The binder covers a largely hydrophobic surface of its target, a cyclase/dehydrase from Actinomycetes, where helices, strands and loops meet and a few charged side chains interrupt the nonpolar ones. The binder is a nanobody, numbered sequentially along its chain rather than by an antibody scheme. Every structure and outcome here is predicted, not measured.

Target: MADRTESSIDIAAAPGSVLDVIADFEAYPQWAAEMKRATILSEDGDGWADEVEFQLDAGVIKDTYTLRYDWDVDEDGTGVVSWHLVQASMLKALDGSYALVAAGGGTRVTYKLLVDVKVPMLGMLKRKAEKAIVDTALKELKKRVEG

Starting nanobody: QVQLVESGGGLVQAGGSLRLSCAASGNLARVLAMGWYRQTPGSQRELVATIDYDDGRFAGNTNYVDSVKGRFTISGDNAKNTVYLQMSSLKPEDTAVYYCNLLRLLSPSALLAHYWGQGTQVTVSS

In silico complex, binder last:
């Protein structure tokens, strides 16, 4: 059964600054170890990225996939950024969201991801993998934002 | 890049033992586990055993498919980044190509990547 997994992190930056990093797709290769290139393919009527193509390169493992984004965010950077998988060579599910709320002097980011782990795994390893996915994504975002 | 180098396969009589080795090298950031799968012609790869890997070290949690419990033992050597499968009380039905597997989390796409060795043949004669 594909499950939605979720985690949160506090980032010491205003929501708008966090959102700016999330939305700067073409800079992803600067901070995402396996991201070779991220290319905005189209924009919505407000100028936000609509479809984004990602090229992963992890040596012998390479993949290209496209996500479509929905930007339900306010001018201060709070709200929800969500996406779903449009096209991939190997992937079946990669839908997810970031929810950004102001918290103290910074931002609490909640990351939800629909995870489809296809290789047979025993139950405790599957749960470890699902948590590692969301926790790692949040930690890398925090590191990029806070520099 | 991740590289996996397997060794230790061969021909053995039923009831005998073999030890498989798999040395991992390259980019081992965010490795979650290593393990062994096996495959016979015409079938999909079957999980045999896994061992957890955390922060560059084998973590001690091990898991086995029921058909090998009590006969196979997976272990790791942190200094060599090498996983072993000690196979005992071998049966003809254990005959297969055995593949080392490494499960790594790719960043930031949050993808799980399986890396495979080239495989080593284990043949158990009756």

Each step mutates the incumbent, the best design so far, and is judged against it.

Problem: How would D52->Q in CDR2, together with S109->F in CDR3, change the interaction with the target?

Solution: They are predicted to strengthen it, and both are carried forward. Q52 trades a salt bridge with target K128 for a hydrogen bond and side-chain contact. S109 only grazes the target, whereas F109 nestles against its Y28, A32 and M35 and makes a backbone hydrogen bond to Y65. Filling that hydrophobic hollow plausibly helps, though neither mutation is tested alone.

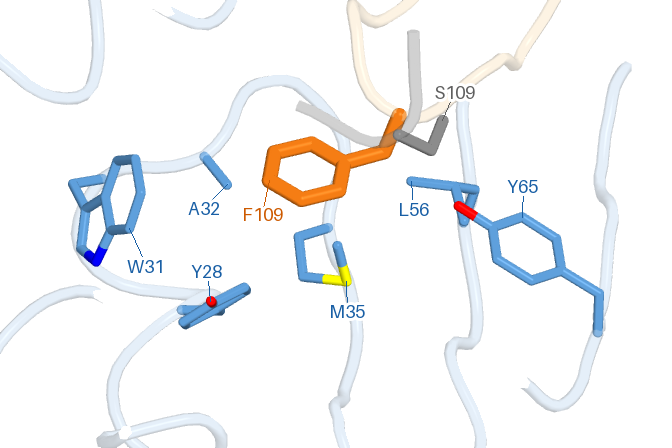
S109->F near target Y28, A32, M35 and Y65, with the old side chain gray, the new one orange and target residues blue. Each close-up shows one of several predicted models, with close polar atoms joined by dashes; the description keeps to bonds found in a majority of the models.

Problem: Does pairing D54->I in CDR2 with P108->Y in CDR3 improve binding?

Solution: No, predicted binding is far worse. Isoleucine gives up the salt bridge to target K128 and finds no lasting replacement. Y108 keeps proline's contacts with target T136, A137 and E140, loses I133 and reaches W31 and A32. The lost charge, the added bulk or both could be responsible.

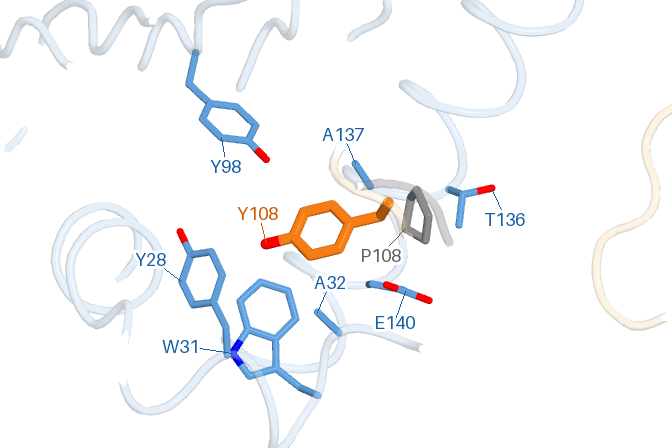
P108->Y beside target W31, A32, T136, A137 and E140.

Problem: In brief, what is the expected effect of L32->Y in CDR1?

Solution: It is expected to diminish binding greatly. L32 lies against target K128 and A129, with its backbone hydrogen-bonded to K128. The tyrosine variant cannot be placed reliably, so a ring too large for this spot on the helix is only an inference.

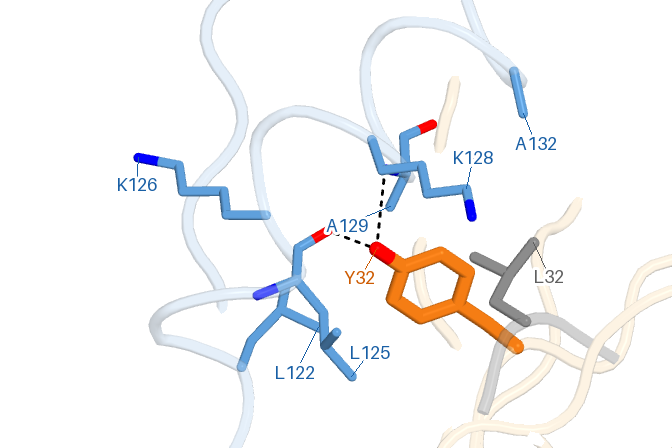
L32->Y near target K128, A129 and A132.

Problem: How would H114->G in CDR3 change the interaction?

Solution: It would weaken it sharply, by prediction. H114 rests on target V119, and with glycine the model settles on no convincing complex. Removing the side chain may both sacrifice that contact and loosen the loop.

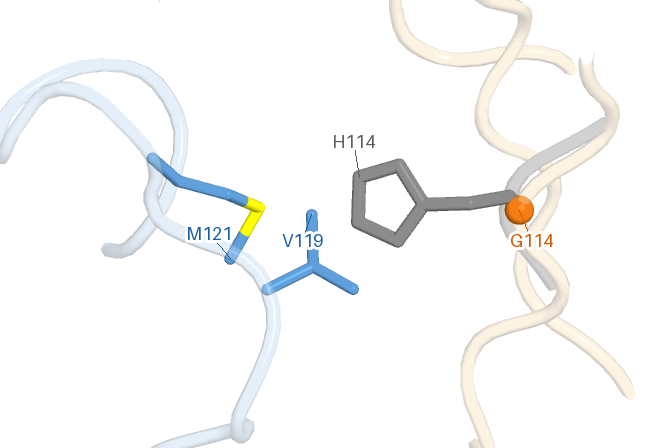
H114->G, laid onto the earlier design's pose, beside target V119 and M121.

Problem: Does P108->A in CDR3 improve binding?

Solution: Yes, in the prediction, and it joins the incumbent. Proline touches target I133, T136, A137 and E140, while alanine retains only T136 and A137. Contacts alone do not explain the gain. Perhaps a small residue without proline's backbone constraint lets the loop sit more comfortably against the helix.

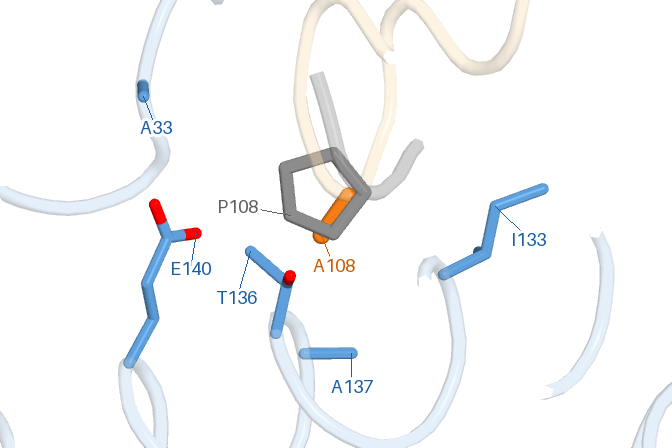
P108->A beside target I133, T136, A137 and E140.

Problem: What should we expect of H114->F?

Solution: Expect diminished binding. Phenylalanine keeps histidine's contacts with target V119 and M121 and adds V117, but binder F109 loses target F54 and binder L32 loses its side-chain contact with K128. Since glycine also fares poorly, histidine's particular size and polarity may suit this position.

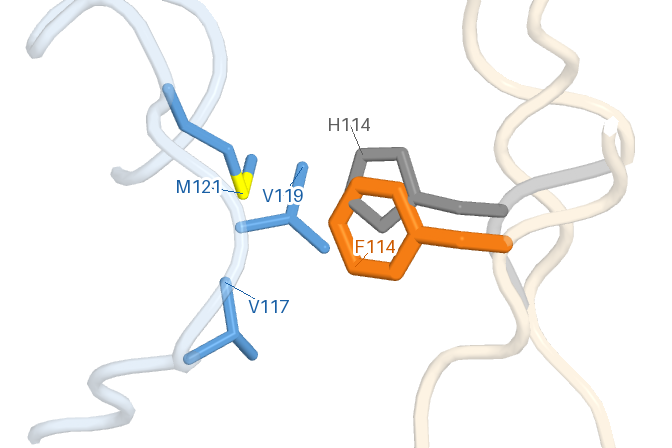
H114->F beside target V117, V119 and M121.

Problem: How would D54->I combined with F109->H change the interaction?

Solution: The prediction is a much weaker interaction, with no dependable binding arrangement. The pair removes the charge facing target K128 and puts a more polar ring where phenylalanine meets target Y28, A32, M35 and F54. Either could be costly, and this step cannot separate them.

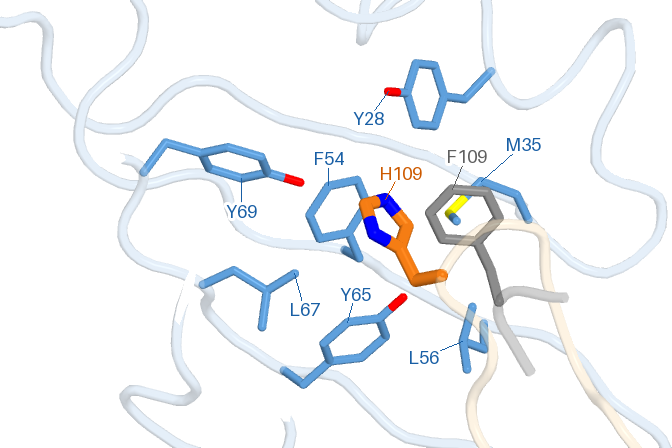
F109->H among target Y28, M35, F54 and Y65.

Problem: Do L103->I and S107->I, both in CDR3, improve binding?

Solution: No, they make predicted binding much worse, leaving the nanobody's placement uncertain. L103 lies against target L125, while S107 touches target A33 and E34 and hydrogen-bonds to the A33 backbone. Isoleucine has no hydroxyl to offer, and its branch near the backbone might crowd either position.

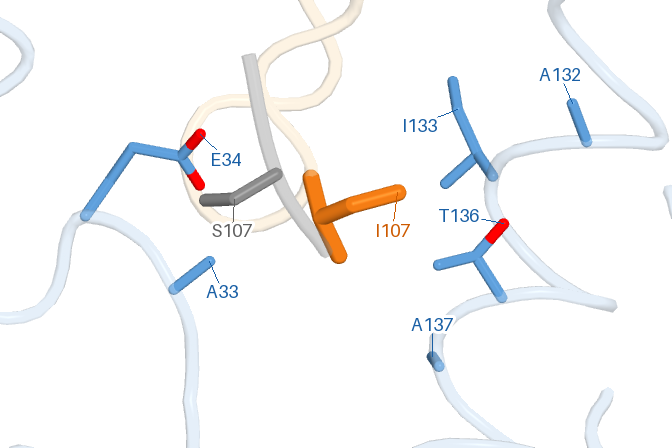
S107->I near target A33 and E34.

Problem: What is the expected effect of L105->M in CDR3?

Solution: Binding is expected to decline. Methionine keeps leucine's contacts with target A132 and I133 and extends to T136, but binder L32 loses its backbone hydrogen bond to target K128. The longer side chain may unsettle its neighbors.

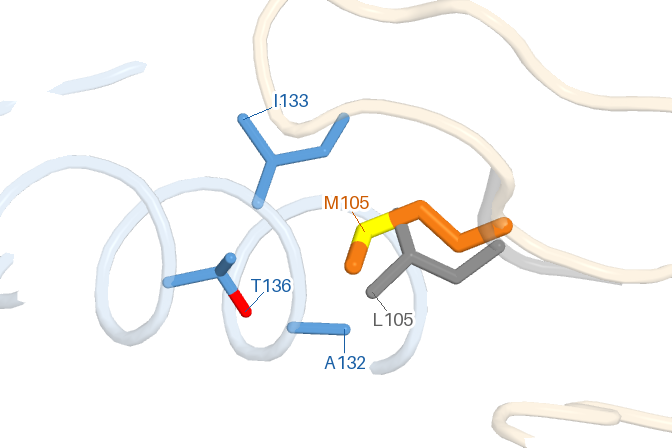
L105->M against target A132, I133 and T136.

Problem: How would F109->L with L111->E, both in CDR3, change the interaction?

Solution: They would weaken it greatly in the model. L109 still meets target Y28, M35 and F54, but loses A32 and the hydrogen bond to Y65. Position 111 leaves the hydrophobic company of target L91, L94 and I133, and its glutamate ends up by L56 and the like-charged D63. Repulsion is a plausible cost, although the lost ring may matter too.

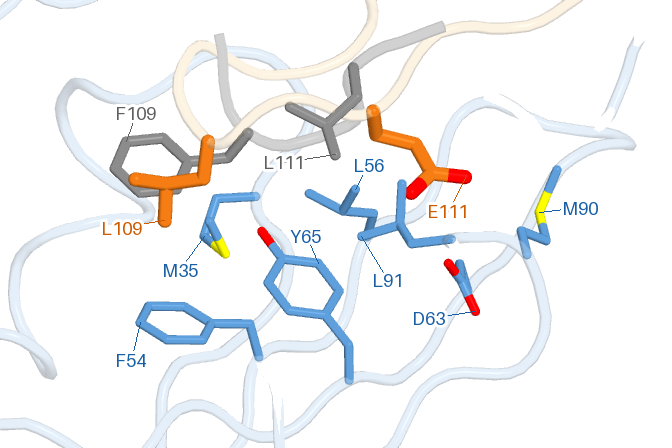
F109->L and L111->E among target M35, F54, L56, D63, Y65 and L91.

Problem: Does T50->S in CDR2 improve binding?

Solution: No, predicted binding is worse. Threonine only brushes target L122 and L125, and serine makes no persistent contact. Binder L32 and Q52 also lose their hydrogen bonds to target K128, suggesting that threonine's methyl group helps support the surrounding interface.

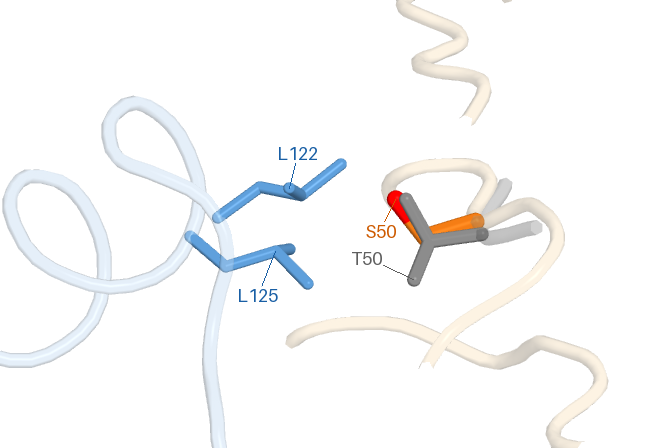
T50->S near target L122 and L125.

Problem: Briefly, what should S107->Y do to binding?

Solution: It is expected to diminish it severely. Tyrosine loses serine's hydrogen bond to the target A33 backbone and reaches across to T136, A137 and E140. The nanobody shifts, and its L32 lets go of target K128. This position appears to need a small polar residue, a reading that also fits the isoleucine variant.

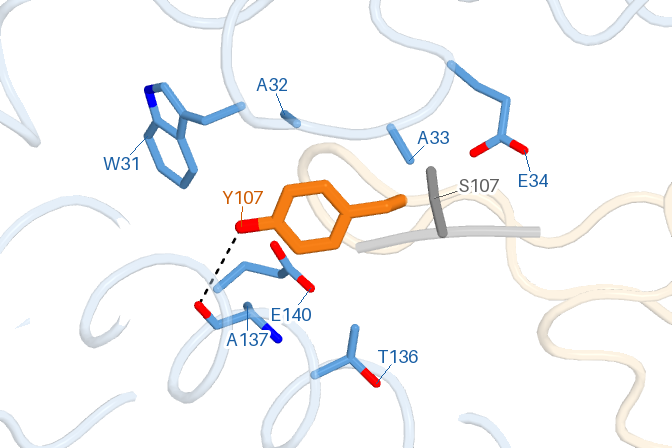
S107->Y among target A33, E34, T136, A137 and E140.

Problem: How would Q52->W change the interaction?

Solution: It is predicted to strengthen it, and W52 enters the incumbent. Glutamine reaches only target K128, whereas tryptophan gives up the hydrogen bond and spreads over M124, L125 and K128. Covering this nonpolar stretch of helix, probably including lysine's hydrocarbon stem, seems worth more than the polar bond.

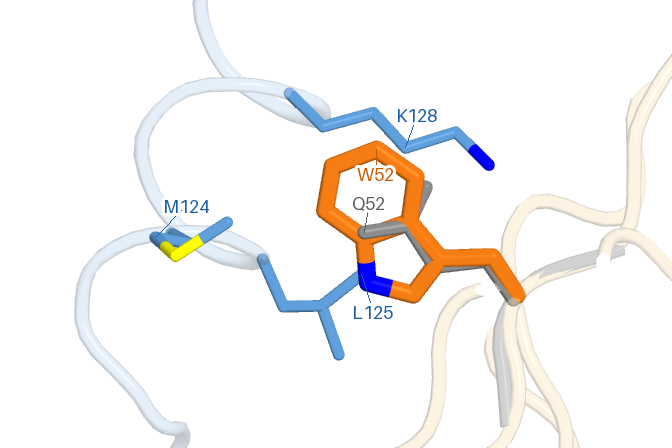
Q52->W against target M124, L125 and K128.

Problem: Does A110->I in CDR3 improve binding?

Solution: No, the model finds it far worse. Alanine sits by target E34 and L56, while isoleucine turns to target L91, L94, L113 and I133. Binder L111 loses L91 and moves toward target L56 and I61. The new contacts suit isoleucine chemically, but seem to come at the price of displacing its neighbor.

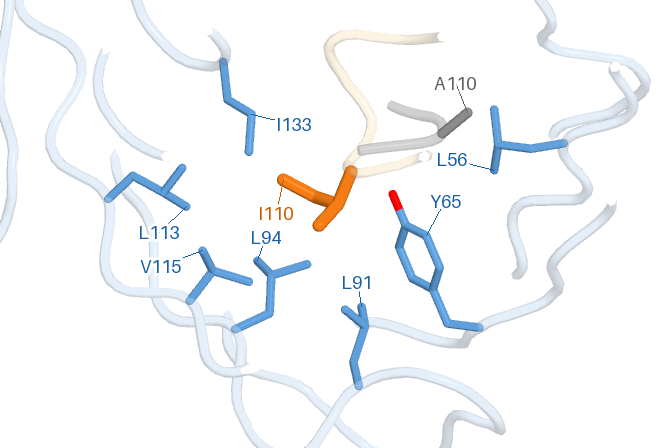
A110->I among target L56, L91, L94, L113 and I133.

Problem: What is the expected effect of L105->F?

Solution: A large loss of binding is expected. Like methionine, phenylalanine adds target T136 to A132 and I133. Meanwhile binder W52 loses target L125, and binder L32 no longer leans on K128. Both replacements reach further and fare worse, suggesting that leucine already fills the available room.

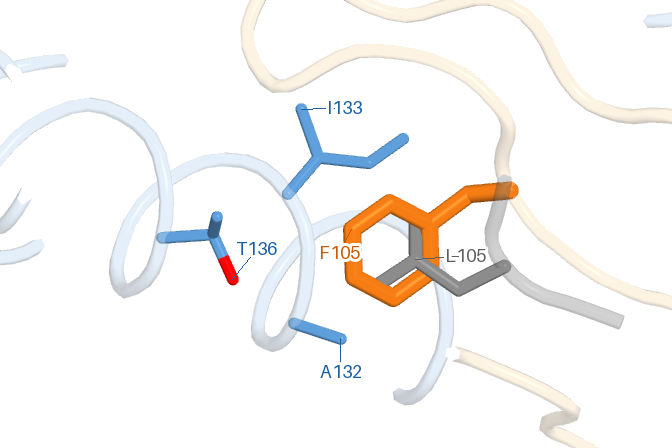
L105->F against target A132, I133 and T136.

Problem: How would D54->E change the interaction?

Solution: It likely would not change the predicted binding, so D54 stays. Glutamate preserves the salt bridge to target K128, although binder L32 loses its backbone hydrogen bond to that lysine. The charge appears to matter more than the exact length.

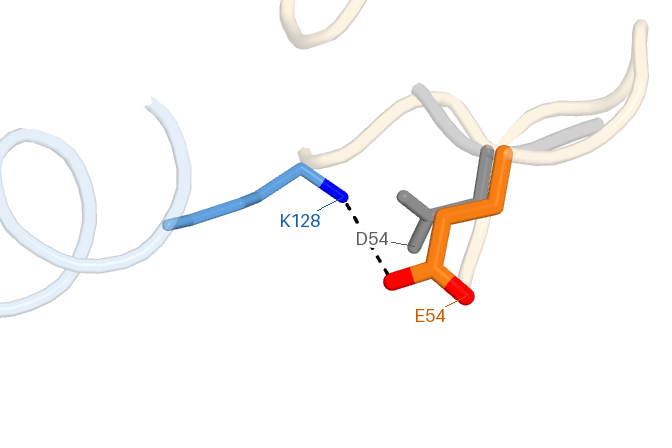
D54->E beside target K128.

Problem: Does L106->K in CDR3 improve binding?

Solution: No, predicted binding falls steeply. Leucine lies against target A58 and I61, and lysine exchanges both for a hydrogen bond to the backbone of target D57. That bond is probably poor compensation for uncovering a hydrophobic patch.

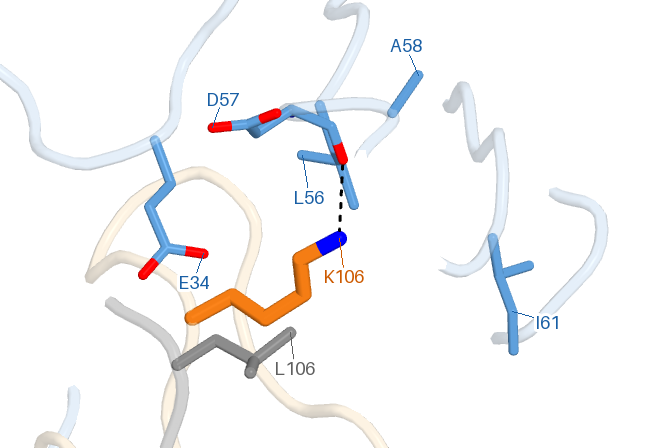
L106->K near target D57, A58 and I61.

The best design overall carries D52->W, reached by way of glutamine, along with P108->A and S109->F. It is predicted to bind far better than the start, and its interface is modelled with confidence.

Final nanobody: QVQLVESGGGLVQAGGSLRLSCAASGNLARVLAMGWYRQTPGSQRELVATIWYDDGRFAGNTNYVDSVKGRFTISGDNAKNTVYLQMSSLKPEDTAVYYCNLLRLLSAFALLAHYWGQGTQVTVSS

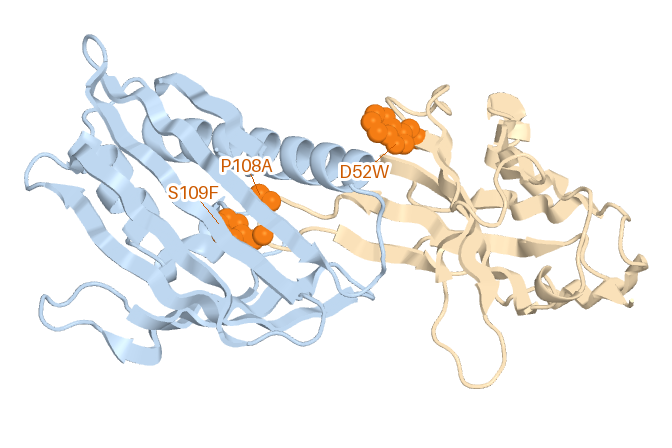
The final complex, with the target pale blue, the binder pale orange and side chains that differ from the start as orange spheres.

What, then, does this target want? The predictions favor a closely fitted, mostly hydrophobic CDR3. Binder F109 fills the hollow at target Y28, M35 and F54, though its ring is only ever tested alongside other mutations. Leucines serve at binder 105 against target A132 and I133, at 106 against A58 and I61, and at 111 against L91 and L94. Between them, the loop prefers a small hydrogen-bonding serine at 107 and alanines at 108 and 110, with histidine at 114 over target V119 and M121.

Around target L125 and K128, the predictions favor a broad aromatic at binder 52, an acid of either length at 54, leucine at 32 and threonine at 50. They disfavor extra bulk at 32, 105, 107 and 110, trimming 50 or 114, and charges on the hydrophobic patches. A side chain that touches more of the target can still lower predicted binding, often with its neighbors losing contacts of their own.